The target is an SH3b domain-containing protein from Actinomycetes.

Target sequence: MLLGGAVATASTASAATVGSGACTHQIKLNTDVYTTVKFRTGPGTGYTATGQLSKGTDVYWQCNKGDNGKPGAWGYVTVKSGAHKGKKGWVAAQYINVPMQLD

Starting minibinder sequence: DIVRLMIRSLRRVIREFRRELAATSDPEEARVLRTYIRKQEELIRALEEKLRTGSPVRTRFPAPDLDALSPAAAEAFSQQRSIFIKIQAALQ

This is the structural model for those sequences.
């Protein structure tokens, strides 16, 4: 409760504390994560990691804060599988897979 | 068409990564660049096979270790990844 200043600290670290309004780029892609990644309440390493998404966890990648593919970009996702299914939050965008599916 | 656009974007990234590879003295950056170039060449071959045969392509588009890349290499990757994202999102 006393971790002031730098975070949305006083409240529990809700995945939805920083919503999709922080996004600068729309994505709208069903995909997964390449590797185990921290799942955060906001778009930055300064935000609380409320858990992890295991390698291969399915996500709906709604949008990004920051340019996709540059360091410091963060993806706003809805978790579609695993222990955090149904939760919304932020993961480092470089770890989000872009599938290649062409019929 | 879309497949040819994808191939062109991959070749552009490979050219930039090869340029960076020739310029770098950092062994870790070199390793990241070589690995990514190899993976992108494999993807180009799969896309070329699709042009020849019409066979579906189902694979992952790998991301390099962005922390190991120069700004120019990272920008080239970003542009290619954005093109692929837009294409795949439109197809879903």
């Amino acid at each position: 409760m006393l971790l002031g200043g730098a975070v949305a600290t006083a409240s529990t670290a809700s995945a939805a504390t920083v919503g999709s309004g922080a996004c600068t780029h729309q994505i709208k892609l069903n995909t997964d994560v390449y590797t185990t990644v921290k799942f955060r309440t906001g778009p930055g390493t300064g935000y609380t990691a409320t858990g992890q998404l295991s390698k291969g966890t399915d996500v709906y990648w709604q949008c990004n804060k920051g340019d996709n593919g540059k360091p410091g970009a963060w993806g706003y996702v809805t978790v579609k599988s695993g222990a955090h299914k149904g939760k919304k939050g932020w993961v480092a965008a470089q770890y989000i897979n872009v599938p290649m599916q062409l019929d | 068409d879309i497949v040819r656009l994808m191939i062109r974007s991959l070749r552009r990234v490979i050219r930039e990564f090869r340029r960076e590879l020739a310029a770098t003295s950092d062994p870790e950056e070199a390793r990241v660049l070589r690995t990514y170039i190899r993976k992108q060449e494999e993807l180009i071959r799969a896309l070329e096979e699709k042009l020849r045969t019409g066979s579906p392509v189902r694979t992952r588009f790998p991301a390099p270790d962005l922390d190991a890349l120069s700004p120019a290499a990272a920008e080239a990757f970003s542009q290619q990844r954005s093109i692929f994202i837009k294409i795949q999102a439109a197809l879903q």

All structures and effects on binding described here are computed, not measured.

## Step 1

Problem: With the starting design as the reference, what do the binder mutations T59I, in the strand, and R81Y, in helix 3, do?

Solution: Predicted affinity decreases sharply. I59 keeps threonine's contacts with target M100. R81 hydrogen bonds to target N68 and the backbone of A93 and I96, whereas tyrosine keeps only the A93 bond. That loss is a plausible cause, though the mutations are not separated.

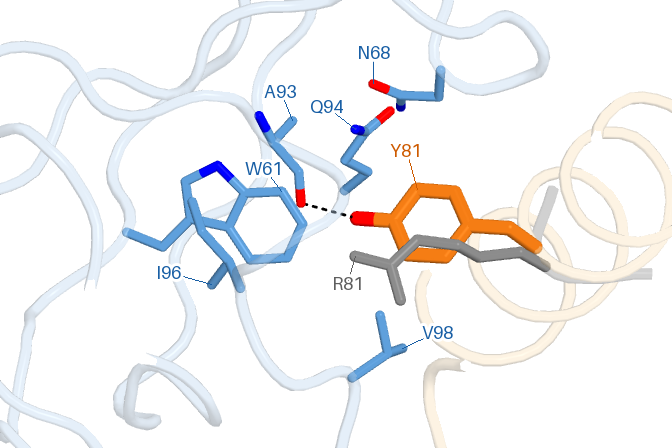
R81Y near target N68, A93 and I96, with the old binder overlaid on the new pose, the old side chain gray, the new one orange and target residues blue. The close-ups each come from a single predicted structure, whose polar contacts are dashed; the text goes by what most predictions agree on, which may be fewer bonds.

## Step 2

Problem: How does the binder fare with V57R in the strand and F84I in helix 3?

Solution: It is expected to be a weaker binder. V57 pairs with the backbone of target L102, while arginine finds no lasting contact. I84 still touches target M100 and adds V98, but binder K50 loses its bond to target D103. This end of the strand may be loosening, although either mutation could be responsible.

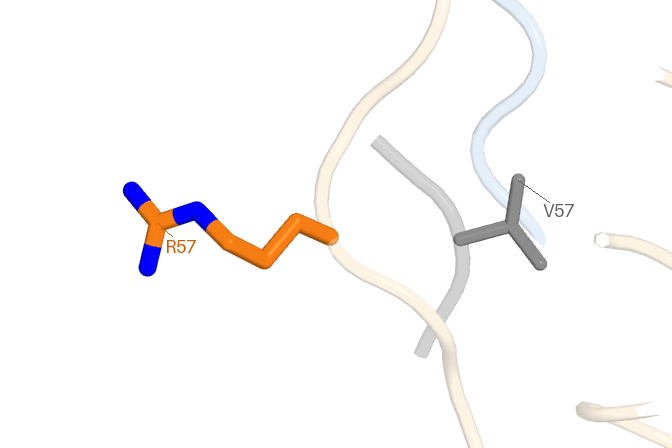
V57R, with the old binder overlaid on the new pose and no target residue near enough to draw.

## Step 3

Problem: What follows from pairing T59V with R81F in the binder?

Solution: The pair is expected to hurt. V59 preserves the backbone bond and packing with target M100. F81 lies against target W61, N68 and V98, but its ring cannot supply arginine's hydrogen bonds.

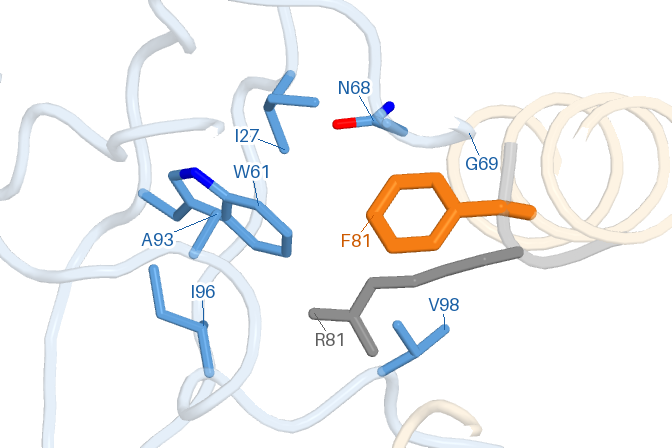
R81F among target W61, N68, A93, I96 and V98.

## Step 4

Problem: What does binder T59V do alone?

Solution: Predicted affinity is about the same, and the reference keeps T59. Valine retains the backbone bond to target M100, though here it loses the packing. This points to R81F as the likely source of the decrease in step 3.

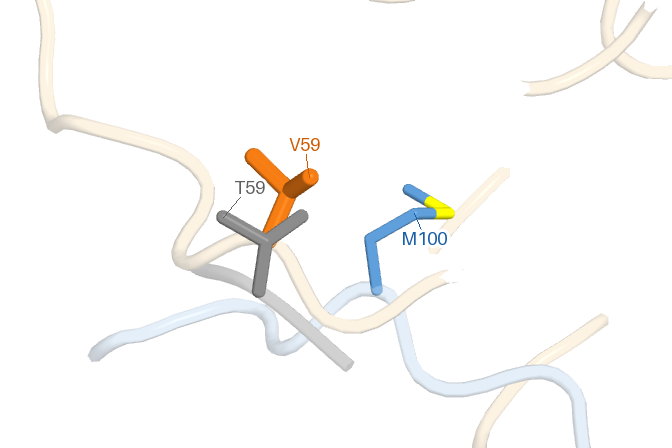
T59V beside target M100.

## Step 5

Problem: What happens with F61I in the binder's strand and A63G in the following loop?

Solution: Predicted affinity increases greatly, and both mutations enter the reference. I61 keeps the backbone pairing with target V98 but rests on M100, where phenylalanine rested on V98. A backbone hydrogen bond to target Y34 passes from binder position 61 to G63, replacing alanine's packing on that ring. Glycine's flexibility may let the loop settle more comfortably, but neither mutation can be credited alone.

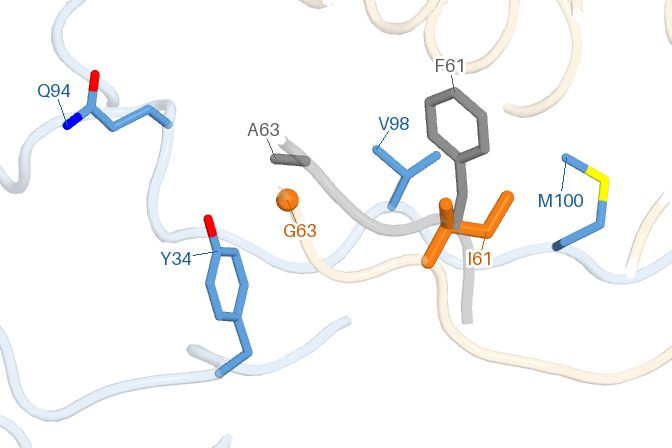
F61I and A63G with target Y34, Q94, V98 and M100.

## Step 6

Problem: How do P64S in the binder's loop and R81V in helix 3 affect the design?

Solution: A much weaker binder is expected. P64 only grazes target Y34, while serine gains a backbone pairing with target Q94. The short V81 touches target N68 but gives up arginine's bonds to A93 and I96, a loss that probably outweighs any gain in the loop.

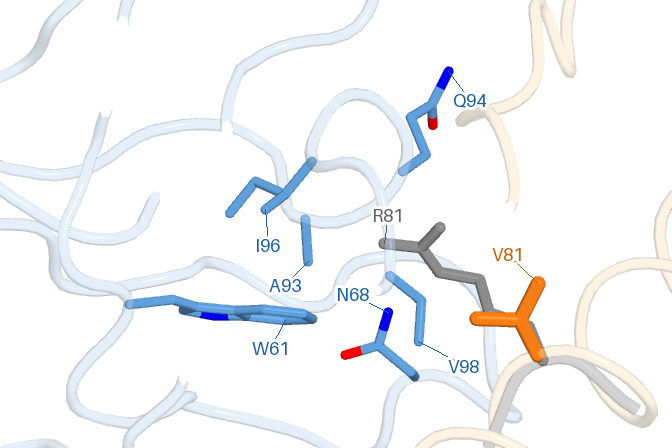
R81V near target N68, A93, Q94 and I96.

## Step 7

Problem: What is the effect of P64L alone in the binder's loop?

Solution: It is expected to help, and it joins the reference. In place of proline's glancing contact with target Y34, L64 pairs with the backbone of target Q94. Its neighbors engage too: binder G63 bonds to target N97, binder D65 touches target Y95, and binder L66 bonds to target Q94. Proline has a constrained backbone and no amide hydrogen, so replacing it may allow this arrangement, provided the new side chain fits.

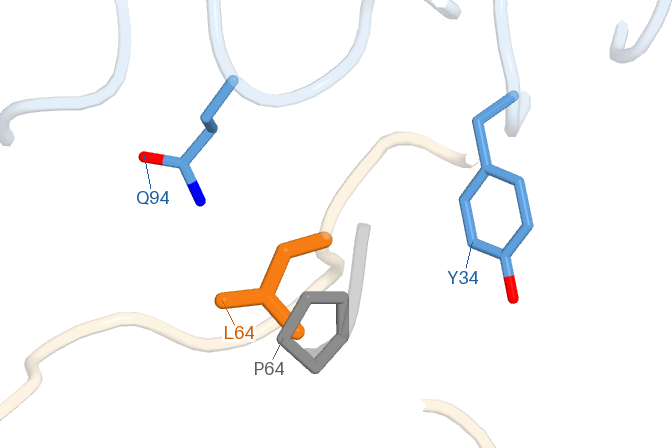
P64L with target Y34 and Q94.

## Step 8

Problem: How does the binder's strand respond to the positive charge of I61R?

Solution: Predicted affinity is essentially unchanged, so I61 stays. Arginine makes the same backbone bond and packing with target V98 as isoleucine. Its long hydrocarbon stem can probably stand in for a nonpolar side chain.

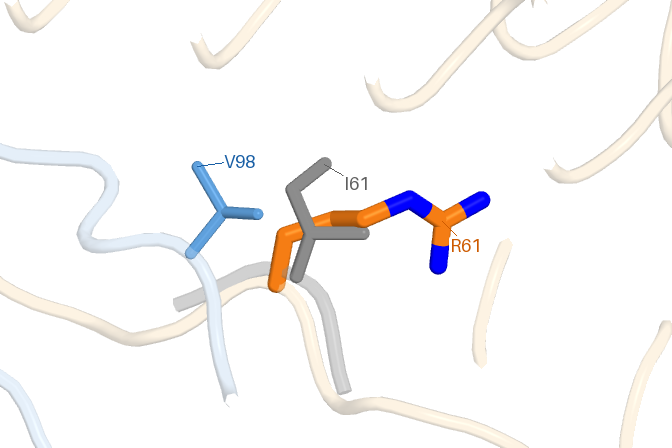
I61R beside target V98.

## Step 9

Problem: What does R81F do as the binder's only mutation?

Solution: It is expected to hurt badly. Phenylalanine still touches target V98, but the hydrogen bonds to the target backbone at A93 and I96 vanish, as do some loop bonds to target Q94. This isolates position 81 and suggests that packing cannot replace arginine's charged tip, which is well suited to backbone carbonyl oxygens.

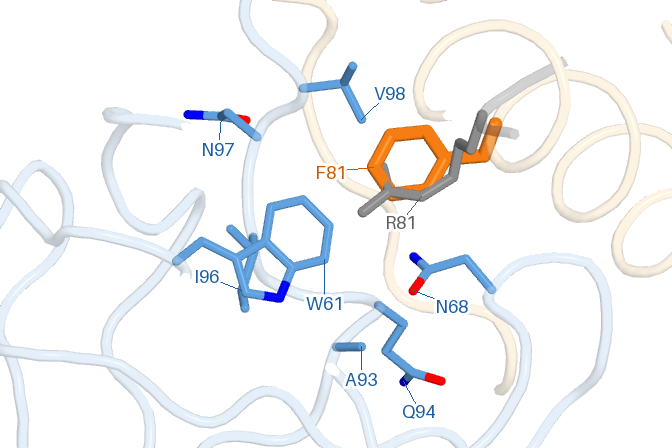
R81F facing target A93, I96 and V98.

## Step 10

Problem: What comes of L47K in the binder's helix 2 together with R81Q?

Solution: Predicted affinity decreases steeply. The variant cannot be placed reliably on the target, so its contacts are unknown. In the reference, L47 rests on target M100 and R81 bonds to target A93 and I96. A charge beside methionine and a shorter, neutral residue at 81 could each be costly.

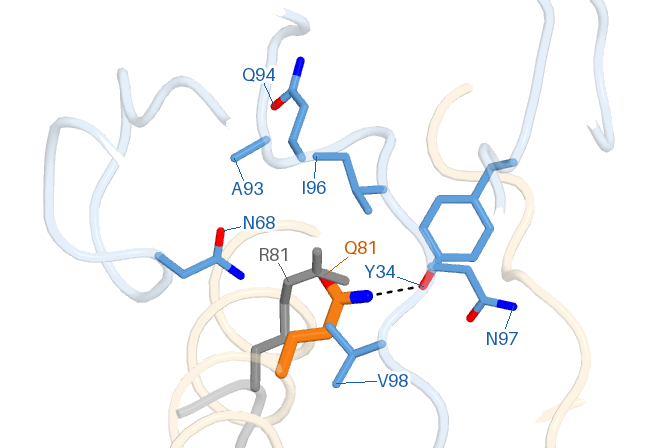
R81Q with target N68, A93, I96 and V98.

## Step 11

Problem: What happens when G63D gives this binder loop position a side chain?

Solution: The variant is expected to be a weaker binder. Where glycine's backbone bonds to target N97, aspartate bonds to and leans on target Y34. Binder L64 loses its pairing with target Q94, and binder R60 its salt bridge with target D32. The side chain seems to gain its contacts at the expense of the loop's fit.

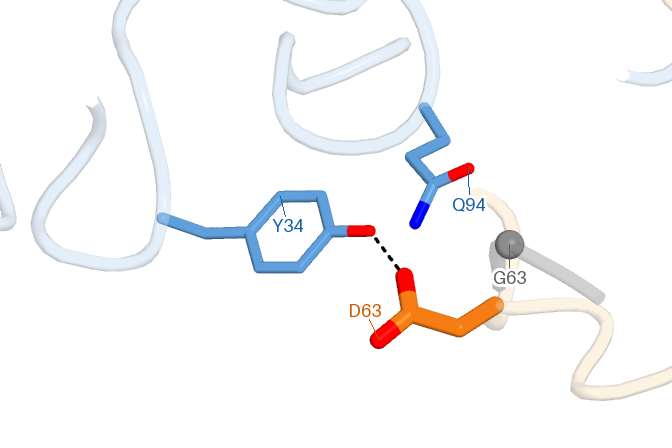
G63D near target Y34 and Q94, with the old binder overlaid on the new pose.

## Step 12

Problem: How does the binder do with L66Y in the loop and R81E in helix 3?

Solution: These mutations are expected to hurt severely, and the modelled complex is too uncertain to show new contacts. In the reference, L66 bonds through its backbone to target Q94, and R81 bonds to target A93 and I96. Glutamate's negative charge should suit those backbone oxygens poorly, but L66Y may contribute too.

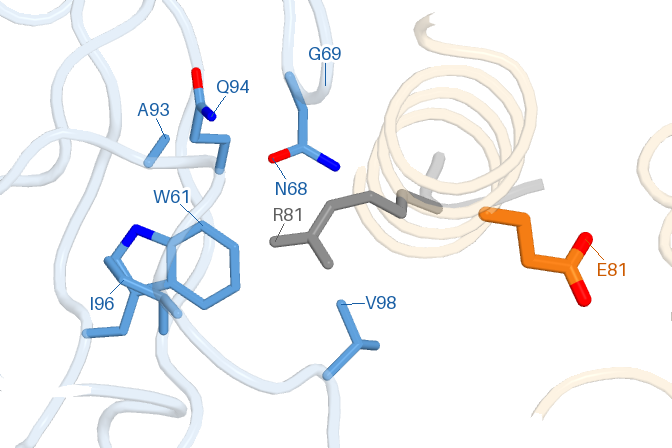
R81E near target A93, I96 and V98, with the variant overlaid on the earlier design's pose.

## Step 13

Problem: What results from E16K in the binder's helix 1 and I61M in its strand?

Solution: A stronger binder is expected, and this becomes the reference. Neither glutamate nor lysine at 16 holds a lasting target contact. M61 keeps isoleucine's contacts with target V98 and also reaches M100. Flexible, nonpolar methionine bridging the two is an appealing explanation, but an indirect effect of E16K cannot be excluded.

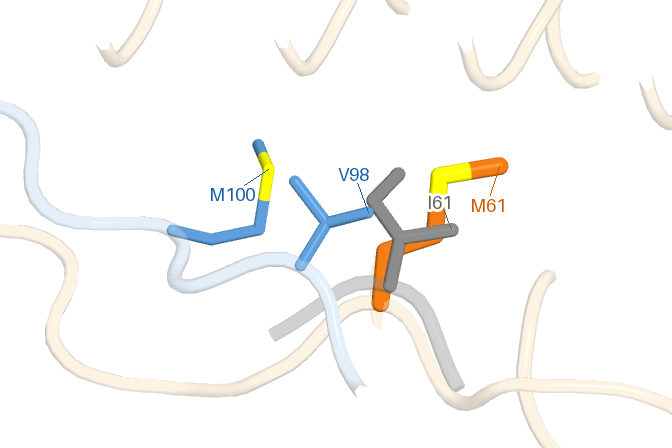
I61M with target V98 and M100.

## Step 14

Problem: What does G63P do to the binder's loop?

Solution: Predicted affinity decreases. Proline rests against target Y34 but lacks glycine's backbone bond to N97. Binder L64 and D65 also lose their bonds to target Q94 and Y95. As with aspartate, the loop appears unable to hold the shape that glycine allows.

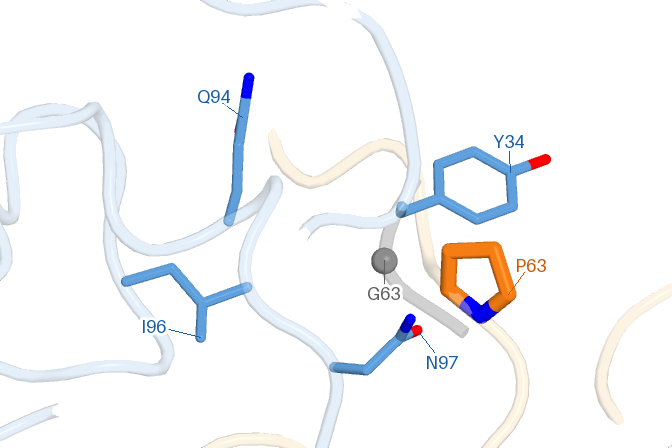
G63P among target Y34, Q94, I96 and N97.

## Step 15

Problem: How do two nonpolar binder mutations, D65I in the loop and R81L in helix 3, play out?

Solution: There is a large decrease in predicted affinity. I65 trades aspartate's hydrogen bond to target Y95 for contact with G69. L81 only brushes target N68, G69 and V98, with no bonds to A93 or I96. Both polar losses may matter.

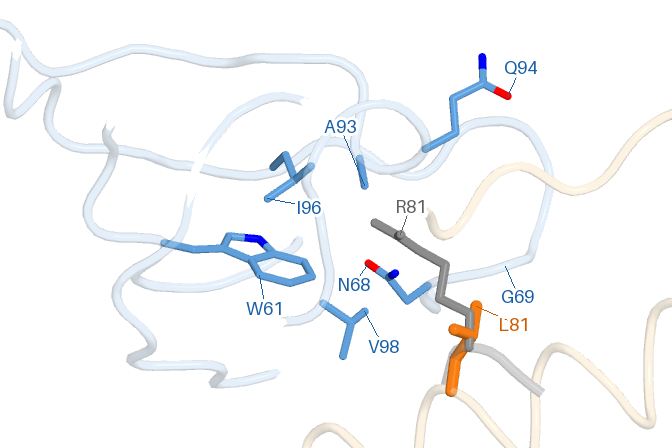
R81L near target N68, G69, A93, I96 and V98.

## Step 16

Problem: What if L64Y places an aromatic ring in the binder's loop?

Solution: The mutation is expected to hurt. Leucine's backbone pairing with target Q94 disappears, and tyrosine merely skims target Y34. Binder G63 and D65 lose their bonds to target N97 and Y95. Since serine and leucine both allow the pairing, the ring is probably too bulky for this loop shape.

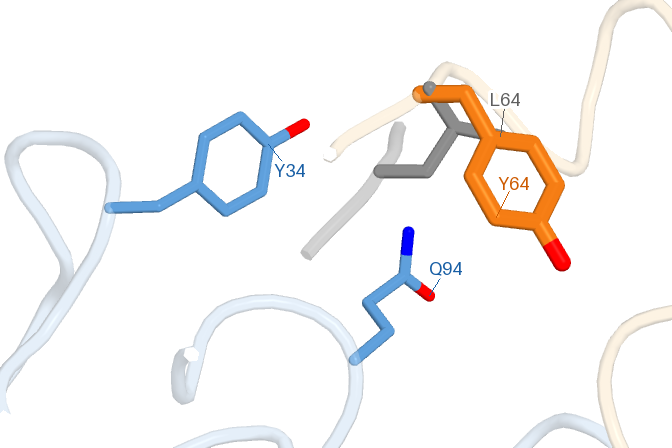
L64Y with target Y34 and Q94.

## Step 17

Problem: What is the effect of R81Y with Q88V, both in the binder's helix 3?

Solution: The result is expected to be a far weaker binder. V88 keeps the packing on target L29, P99 and M100 but loses glutamine's bond to the Q101 backbone. Y81 stops touching target Q94 yet retains the bonds to A93 and I96, so contacts only partly explain so large a drop. Arginine's charge may matter beyond its hydrogen bonds, though Q88V could share the blame.

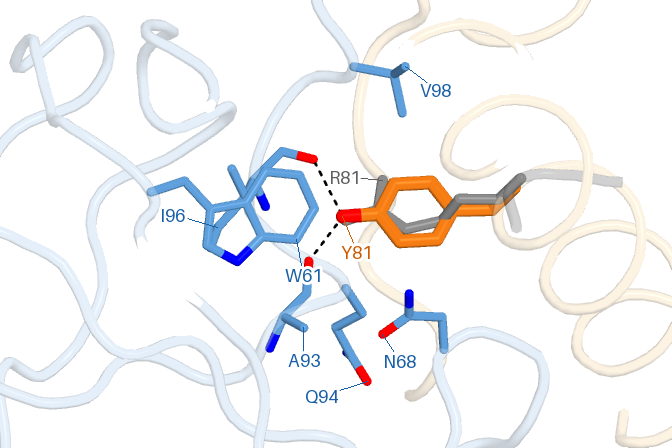
R81Y facing target A93, Q94, I96 and V98.

## What the predictions favor

The best design is the reference from step 13. It carries E16K, F61M, A63G and P64L, with a confidently modelled interface and far higher predicted affinity than the start.

Final sequence: DIVRLMIRSLRRVIRKFRRELAATSDPEEARVLRTYIRKQEELIRALEEKLRTGSPVRTRMPGLDLDALSPAAAEAFSQQRSIFIKIQAALQ

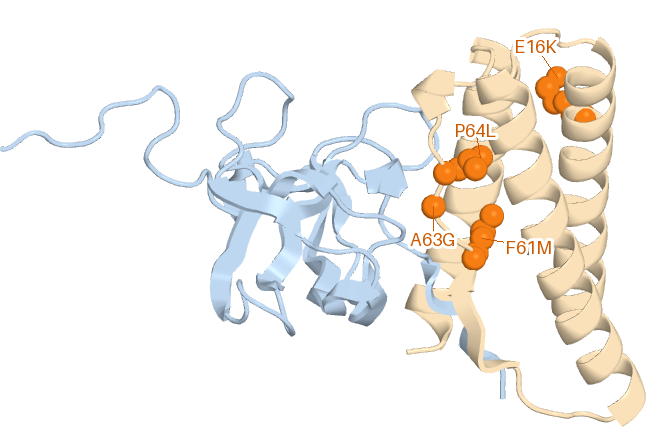
The final complex, with the target pale blue, the binder pale orange and side chains that differ from the start as orange spheres.

The predictions favor a binder strand whose positions 57, 59 and 61 pair with the backbone of target L102, M100 and V98. Binder position 59 accepts threonine or valine. Position 61 accepts isoleucine or arginine, and the best design has methionine. Nonpolar binder residues M6, L43, F84 and I85 cover the same stretch of target, while binder R60 forms a salt bridge with target D32 and binder Q88 bonds to target Q101.

In the binder's loop, they favor glycine at 63 and leucine at 64, which appear to let the backbone bond to target N97 and Q94. Aspartate or proline at 63 and proline or tyrosine at 64 are best avoided, as is V57R combined with F84I.

Most consistently, they favor arginine at binder position 81, reaching the backbone of target A93 and I96. Every variant that replaces it, whether with an aromatic, aliphatic, neutral polar or acidic residue, has lower predicted affinity, although only R81F is tested alone.